# A nanobody against an anti-sigma factor antagonist

The target is an anti-sigma factor antagonist from Carbonactinospora thermoautotrophica, or possibly one domain of it. The binding site consists mainly of one helical face and a neighbouring strand near the N-terminus.

Target sequence: MATVRSRGRGLAVVSVHGELDLSTAPQLRLLLCETIALARRDGPPTVVVDLADVPFADISGLDAVAGVVPAVRACGGRLRVARATPQIRRLLDLVPMPALLPLYDEVEQALEVV

Starting nanobody sequence: QVQLVETGGGLVQAGGSLRLSCAASGNIASINTMGWYRQAPGKQRELVAAIFSLGVKLYADSVQGRFTISRDNAKNAVYLQMNSLTPEDTAVYFCNAFNAFAALGGGEEDYWGQGTQVTVSS

This is the structural model for those sequences.
């Protein structure tokens, strides 16, 4: 499913494991909401979703995750994606509006952008 | 309202262990995240560990590998097993619970216990 690490000062990394589709995305959405709520206590939240261990996603799965973005922006935060596999990158090229998720090659890069 | 009651604090020698317990009562149906914070004299309160609704756990770097958080949903309780304690772990430990959706919506979301003292002597 996923692991979560806090870096303090509103920074957190959610490392997702396994496939991301309509059946798995609701649990990830809940975890992202909980992570944002915890991180915002230390500053404006920046949550990085690390997808290195997600070999497959479908559009429904990505849309369900992208649906968190309005909530995270409402609390002054941001959601970023790191280490998307080639399959996921191709999907995100096809549907850019629902996936207004900045992509980064490395987790540390996604954490450092102001 | 949710009430949180911590137990299990006390005095222990360096290298020893303690187990903290926190029981939640009241309007607990919406609580989805619980955890532990600590505050040493003259320092800001800091996160020690948290457990999310699906059982995902998070630890501060300073306690990783030494502390274990766990939850008993039937009892609405969260526990902190603290091993290999050092004098730097001396602090008041606070249980915390909240509803993540209420927090994101701007509503009242935080509940805190009164704290339990942990003192680690060398």
């Amino acid at each position: 499913m996923a692991t979560v690490r806090s870096r303090g000062r509103g920074l957190a990394v959610v490392s997702v494991h396994g496939e991301l589709d309509l059946s798995t995305a609701p649990q990830l959405r809940l975890l992202l909401c909980e992570t944002i709520a915890l991180a915002r206590r230390d500053g404006p939240p920046t949550v990085v979703v690390d997808l290195a261990d997600v070999p497959f996603a479908d559009i429904s799965g990505l849309d369900a995750v992208a649906g968190v973005v309005p909530a995270v922006r409402a609390c002054g935060g941001r959601l970023r994606v790191a280490r998307a596999t080639p399959q996921i990158r191709r999907l995100l090229d096809l549907v850019p509006m629902p996936a207004l998720l900045p992509l980064y090659d490395e987790v540390e890069q996604a954490l450092e952008v102001v | 309202q949710v009430q949180l009651v911590e137990t299990g604090g006390g005095l222990v020698q360096a290298g020893g262990s303690l187990r903290l317990s926190c029981a939640a009562s009241g309007n607990i149906a919406s609580i989805n995240t619980m955890g532990w914070y600590r505050q040493a004299p003259g320092k800001q309160r800091e996160l020690v560990a948290a457990i999310f609704s699906l059982g995902v756990k998070l630890y501060a770097d300073s306690v990783q590998g030494r502390f274990t958080i766990s939850r008993d949903n039937a009892k609405n309780a969260v526990y902190l097993q603290m091993n290999s304690l050092t004098p730097e772990d001396t602090a008041v430990y606070f249980c915390n619970a909240f509803n993540a959706f209420a927090a994101l919506g701007g509503g009242e979301e935080d509940y805190w216990g009164q704290g339990t003292q942990v003192t680690v002597s060398s």

Residues are numbered sequentially along each chain, without an antibody numbering scheme. On the target, the helix presents Leu30, Leu31, Ala37 and Leu38 among the charged Glu34, Arg40 and Arg41, while the strand carries Val4, Arg5 and Ser6. The binder's CDR2 loop lies across helix and strand, and its CDR3 follows the helix.

Every structure and binding effect described here is computed rather than measured. Each variant carries one mutation and is compared with the incumbent, the best design up to that point.

## CDR2 between strand and helix

Changing the binder's Leu58 to Gln leaves the predicted interaction essentially undisturbed. Leucine rests on the target's Val4 and Ser6, and glutamine keeps both while also touching Arg5. This partly polar strand apparently accepts an amide in place of a hydrocarbon, but without an advantage the mutation is not kept.

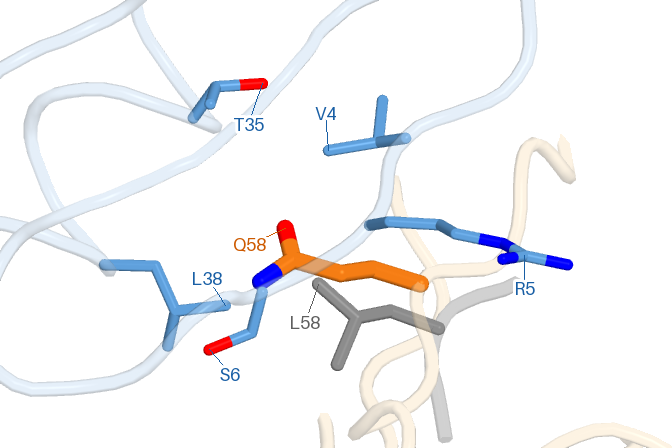
Leu58 to Gln beside the target's Val4, Arg5 and Ser6, with the old side chain in gray, the new one in orange and target residues in blue. In every panel, a dashed line is a polar contact in that particular model; a bond that most other predictions lack is treated as absent in the text.

Predicted affinity for the Phe52 to Ile variant goes down. The binder's phenylalanine spans the target's Val4, Leu31, Glu34 and Leu38, whereas isoleucine reaches only Leu31 and Glu34. Binder residues Thr33 and Ala50 pick up Leu38, yet the shorter, branched side chain seems a poor substitute for a broad ring.

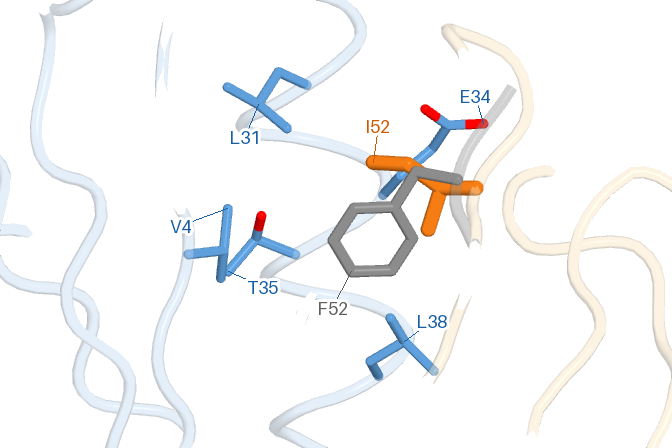
Phe52 to Ile near the target's Val4, Leu31, Glu34 and Leu38.

The computed verdict on Phe52 to Ala is a probable large loss in affinity. The variant cannot be placed reliably on the target, so its contacts are unknown. A methyl group presumably leaves empty most of the space that the ring fills.

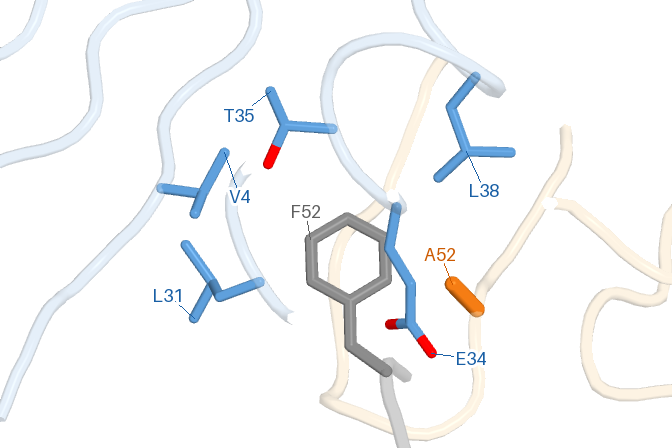
Phe52 to Ala, shown with the target's Val4, Leu31 and Leu38.

The model suggests that Phe52 to Tyr leaves affinity higher than before. Tyrosine retains all the contacts of phenylalanine and adds both packing and a hydrogen bond with the target's Thr35, while the binder's Ala50 comes to touch Leu38. The likely advantage is that the ring still covers the nonpolar patch and its hydroxyl finds a partner at the rim. This variant becomes the incumbent.

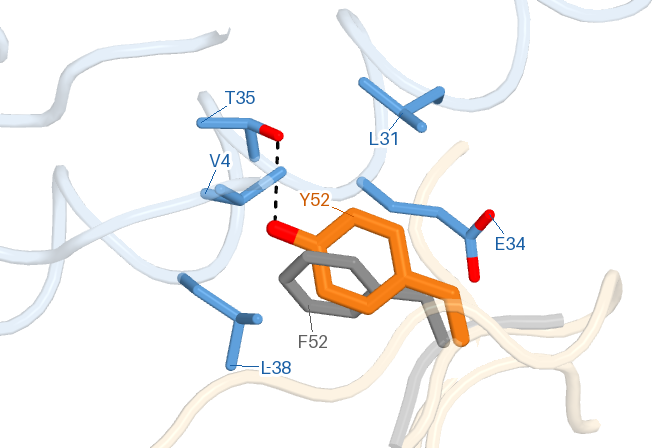
Phe52 to Tyr among the target's Val4, Leu31, Glu34, Thr35 and Leu38.

Introducing Leu58 to Lys into the binder decreases its predicted affinity. In the new incumbent, leucine lies along the target's Val4, Arg5 and Ser6, but lysine touches only Ser6. Reduced coverage of the strand may explain the loss, and a positive charge near Arg5 may add to it.

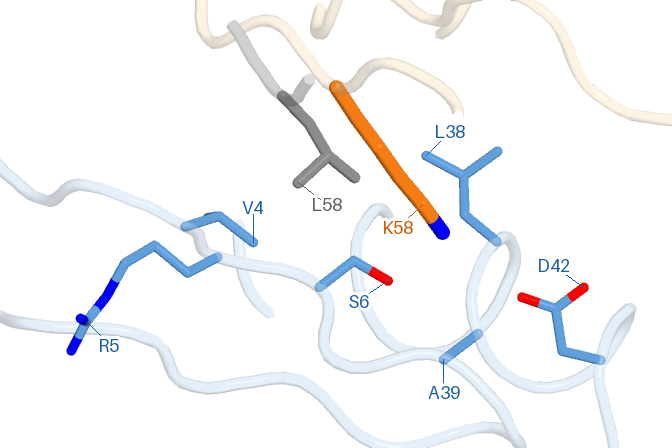
Leu58 to Lys beside the target's Val4, Arg5 and Ser6.

## CDR3 along the helix

The complex bearing the binder mutation Phe98 to Tyr is predicted to be looser than the incumbent's. Phenylalanine sits against the target's Ala37, Leu38 and Arg41. Tyrosine keeps only Arg41, and the binder's Ala50 also leaves Leu38. Unlike the hydroxyl at position 52, this one finds no hydrogen bond to the target and may push the ring off its nonpolar seat.

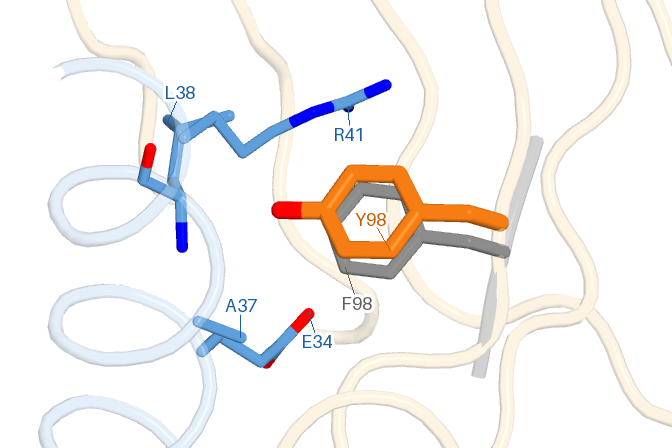
Phe98 to Tyr near the target's Ala37, Leu38 and Arg41.

With the binder's Ala100 changed to Tyr, the modelled interaction is severely undermined. Tyrosine keeps alanine's contacts with the target's Cys33 and Glu34 and adds Leu30. However, the binder's Phe101 loses Leu30 and Cys33, and its Leu104 loses Ile36. In this incumbent the ring appears to displace its neighbours, and new backbone hydrogen bonds from the binder's Tyr59 to the target strand do not compensate.

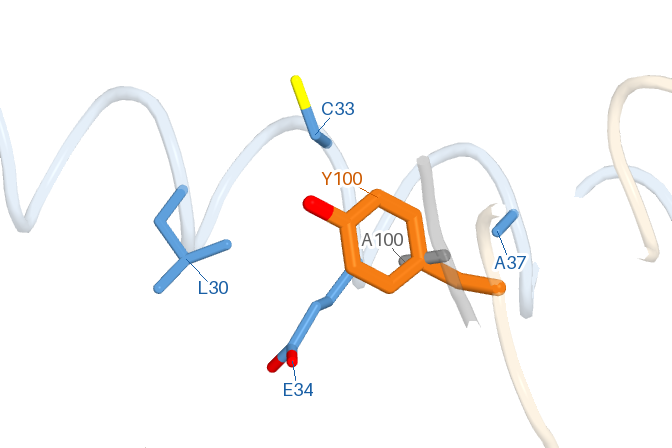
Ala100 to Tyr beside the target's Leu30, Cys33 and Glu34.

## The CDR2 surface and neighbouring CDR1

Predicted affinity for the Leu58 to Trp variant stays about the same. The binder's new indole holds the target's Val4 and Ser6, gives up Arg5, and extends to Ala12, Leu38 and Ala39. Meanwhile the binder's Asn96 loses its hydrogen bond to the target's Arg41. Gains and losses may cancel, and leucine stays.

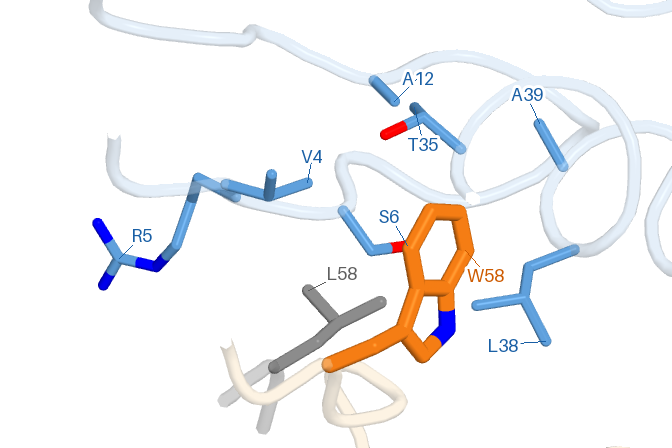
Leu58 to Trp with the target's Val4, Ser6, Ala12, Leu38 and Ala39.

For the binder's Ile28 to Thr, the calculation points to no real difference in affinity. Neither side chain at this CDR1 position touches the target consistently, which probably explains why the added polarity matters so little. The incumbent stands.

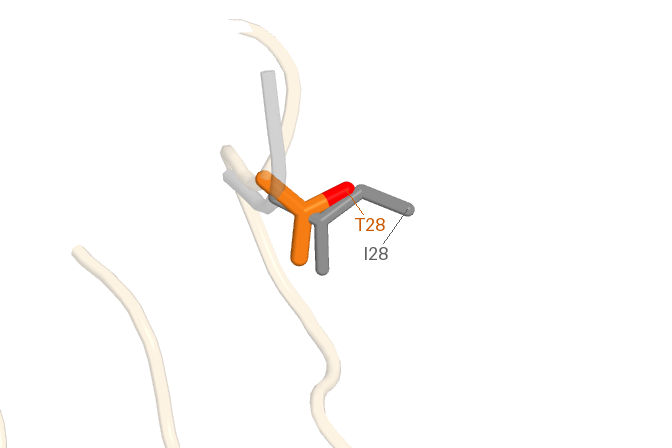
Ile28 to Thr, with no target residue near enough to be drawn.

The model suggests that Tyr52 to Ser leaves affinity far lower than before. Serine hydrogen-bonds to the target's Glu34 but abandons Val4, Leu31, Thr35 and Leu38, and the binder's Ser53 loses its backbone hydrogen bond to Glu34. New salt bridges from the binder's Glu108 to Arg40 and Arg41 do not rescue the variant. A hydroxyl seems of little use without the ring that positions it.

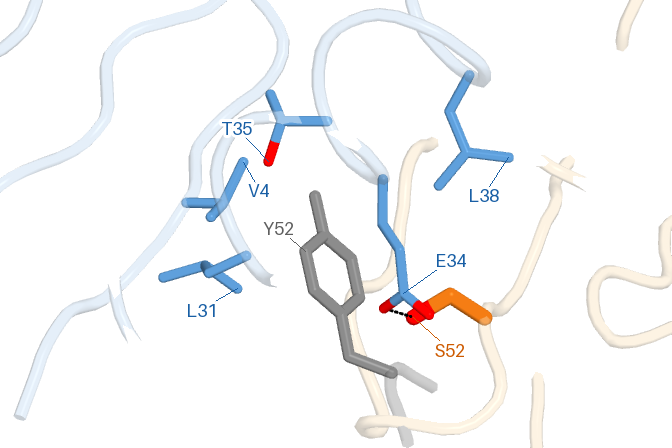
Tyr52 to Ser near the target's Val4, Leu31, Glu34, Thr35 and Leu38.

Introducing Leu58 to Ser lowers the binder's computed affinity. Of the strand residues that leucine covers, serine touches only the target's Val4. The binder's Tyr59 and Asp61 gain polar contacts with Ser6 and Arg7 respectively, but its Tyr37 loses a hydrogen bond to Arg41. Both tolerated replacements at position 58 span Val4 and Ser6 and neither unfavourable one does, suggesting that this coverage matters.

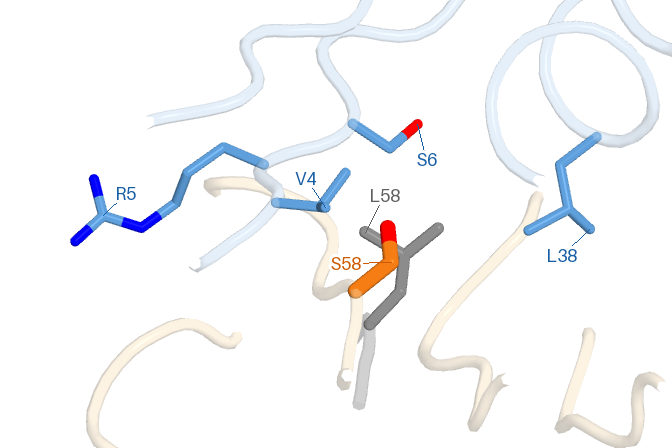
Leu58 to Ser beside the target's Val4, Arg5 and Ser6.

The complex bearing the binder mutation Asn32 to Thr is likely tighter than the incumbent's, according to the model. Asparagine only grazes the target's Glu34, while threonine settles against both Glu34 and Leu30. Its branched shape and methyl group plausibly suit a spot where a leucine adjoins a charged residue. This variant, which retains Tyr52, becomes the incumbent.

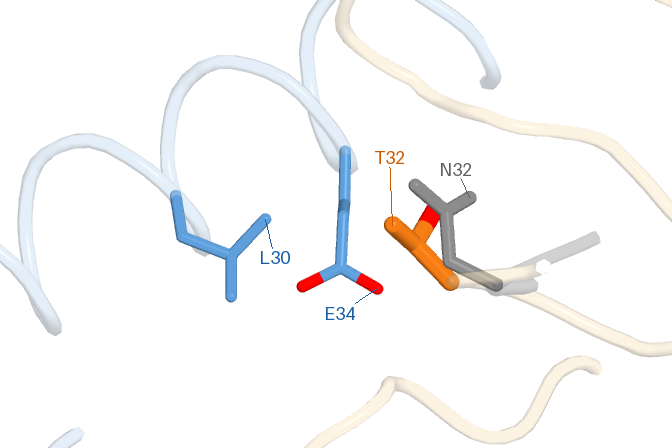
Asn32 to Thr beside the target's Leu30 and Glu34.

## Around the target's Glu34

Changing the binder's Thr33 to Ile undermines the predicted interaction. Threonine hydrogen-bonds to the target's Glu34, whereas isoleucine can only lean on Glu34 and Leu38. The binder's Thr32 also loses Glu34, and its Tyr37 loses the bond to Arg41. Taking a hydrogen-bond donor away from a carboxylate probably costs more than the added nonpolar contact returns.

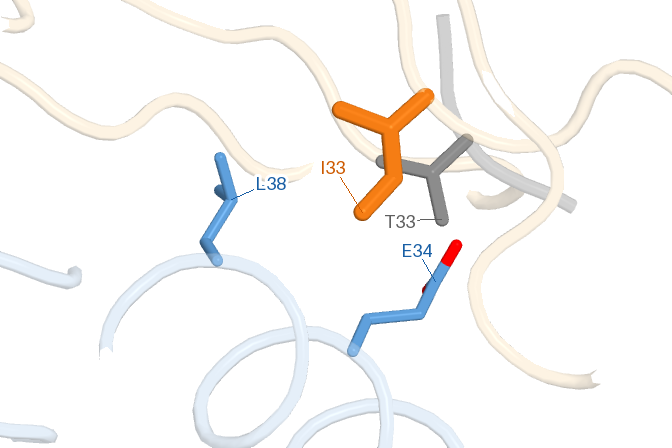
Thr33 to Ile near the target's Glu34 and Leu38.

Predicted affinity for the Ser53 to Arg variant is about level with the incumbent's. The binder's serine bonds to the target's Glu34 through both backbone and side chain. Arginine keeps the backbone bond and lies against Leu30, forming no salt bridge with Glu34. The new packing may offset the missing side-chain bond, and serine is retained.

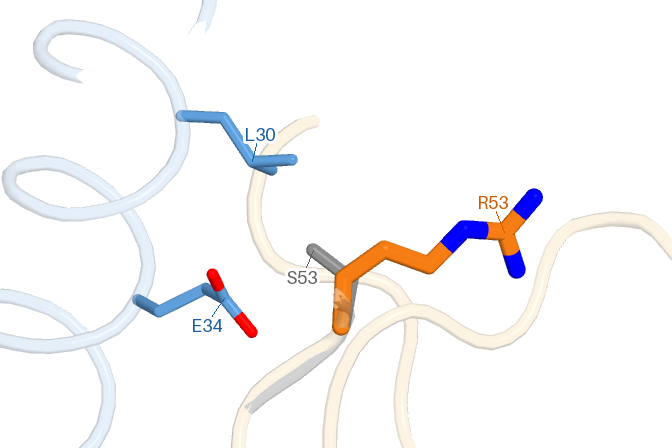
Ser53 to Arg beside the target's Leu30 and Glu34.

The computed reading of Ala100 to Tyr, now in the binder that carries Thr32, is probably no real change in affinity. Tyrosine again adds the target's Leu30 to Cys33 and Glu34. This time the binder's Phe101 and Leu104 keep their contacts, although its Thr32 loses Glu34 and contacts along the strand shift. The cost of the ring thus appears to depend on its surroundings, though the contacts do not reveal how Thr32 would alter it. Alanine stays.

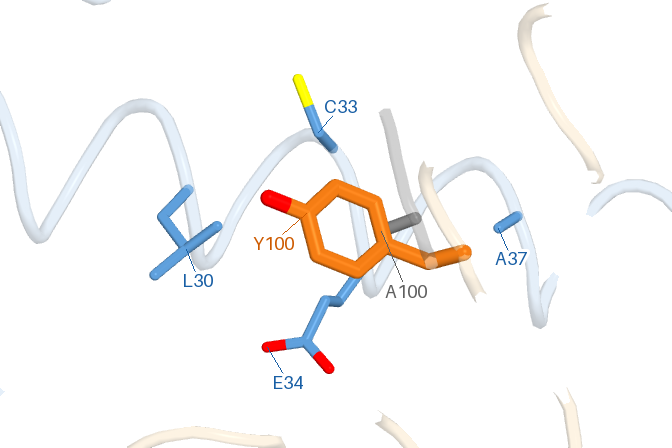
Ala100 to Tyr near the target's Leu30, Cys33, Glu34 and Ala37.

The model suggests that Tyr52 to Asn leaves affinity far below the incumbent's. Like serine, asparagine retreats to the target's Glu34 and hydrogen-bonds there, while the binder's Ser53 loses its backbone bond to that residue. A small polar side chain apparently cannot replace the ring's coverage of Val4, Leu31 and Leu38.

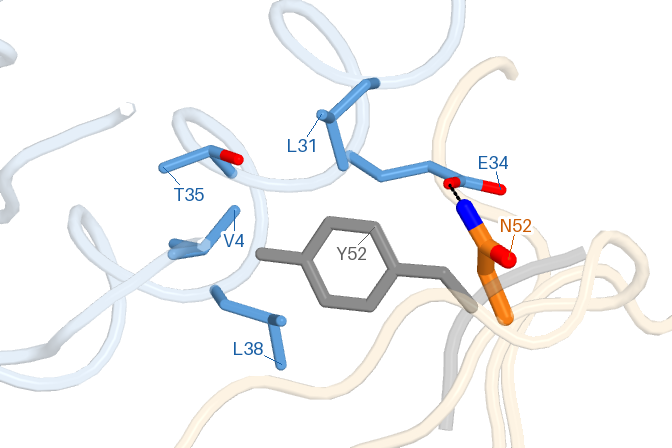
Tyr52 to Asn with the target's Val4, Leu31, Glu34, Thr35 and Leu38.

Introducing Tyr52 to Arg into the binder sharply decreases its predicted affinity. No trustworthy bound arrangement emerges, so the explanation rests on chemistry alone. Arginine is long and could in principle pair with the target's Glu34, but a flexible, charged side chain is probably ill suited to the largely nonpolar patch that tyrosine covers.

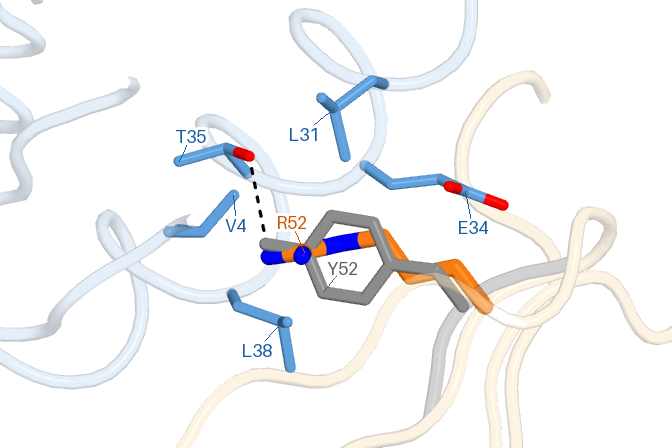
Tyr52 to Arg, shown with the target's Val4, Leu31, Glu34 and Leu38.

## Around the target's Arg41

The complex bearing the binder mutation Asn96 to Tyr is expected to be looser than the incumbent's. Asparagine hydrogen-bonds to the target's Arg41, whereas tyrosine rests on Leu38 instead. The binder's Tyr37 also loses its bond to Arg41, so the bulky ring appears to disrupt a polar network around the arginine.

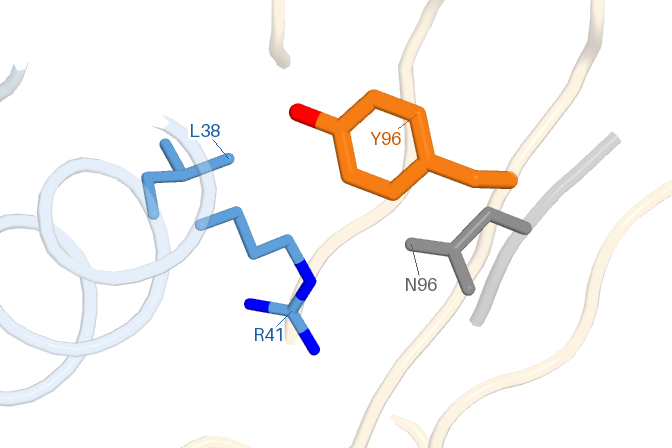
Asn96 to Tyr near the target's Leu38 and Arg41.

With the binder's Phe98 changed to Arg, the computed interaction is weakened. The arginine touches the target's Ala37 and hydrogen-bonds to its backbone, but loses Leu38 and brings a positive charge close to Arg41. The binder's Asn96 also loses its bond to Arg41. Charge repulsion may contribute, and since tyrosine likewise gives up Leu38, nonpolar packing at position 98 probably matters too.

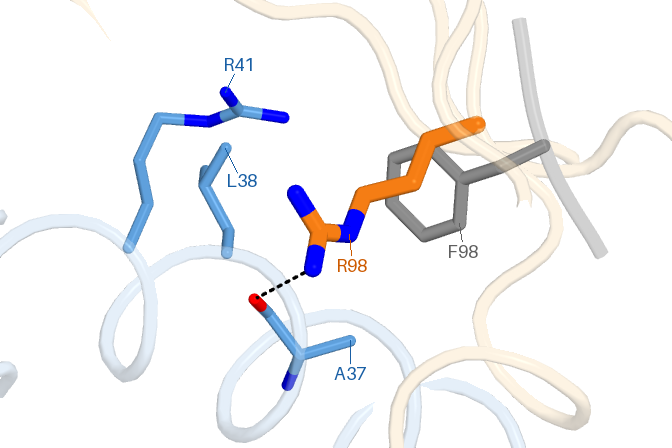
Phe98 to Arg beside the target's Ala37, Leu38 and Arg41.

## The assembled interface

The best design carries Phe52 to Tyr and Asn32 to Thr. It is predicted to bind far better than the starting nanobody, and its interface is modelled with confidence.

Final nanobody sequence: QVQLVETGGGLVQAGGSLRLSCAASGNIASITTMGWYRQAPGKQRELVAAIYSLGVKLYADSVQGRFTISRDNAKNAVYLQMNSLTPEDTAVYFCNAFNAFAALGGGEEDYWGQGTQVTVSS

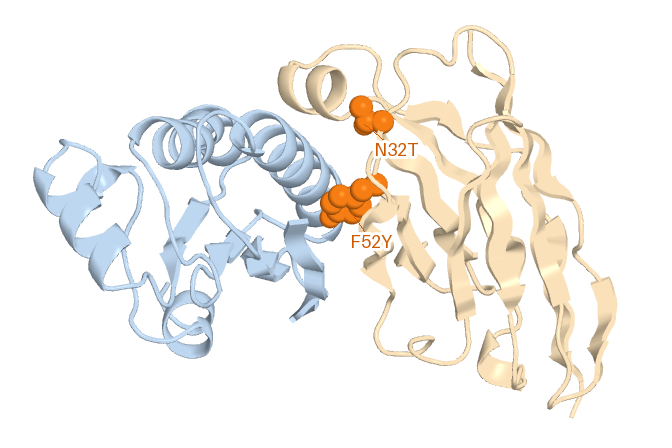
The final complex, with the target in pale blue, the binder in pale orange and the side chains that differ from the start as orange spheres.

The predictions favor, above all, an aromatic ring at binder position 52 across the target's Val4, Leu31 and Leu38, preferably tyrosine with its hydrogen bond to Thr35. Isoleucine falls short there, and small or positively charged replacements fare far worse. Binder position 58 is more permissive, provided its side chain spans the target's Val4 and Ser6, which lysine and serine do not.

Around the target's Glu34, the predictions favor threonine at binder position 32 for packing, threonine at 33 for hydrogen bonding, and a preserved backbone bond from position 53. Around the target's Arg41, they favor the binder's Asn96 and Phe98, alongside the polar contacts of its Tyr37 and Asp110. Added bulk at 96 and a hydroxyl or positive charge at 98 are best avoided. Alanine is the safer choice at binder position 100, beside Phe101 and Leu104 on the target helix, because tyrosine there is at best neutral and can be very costly.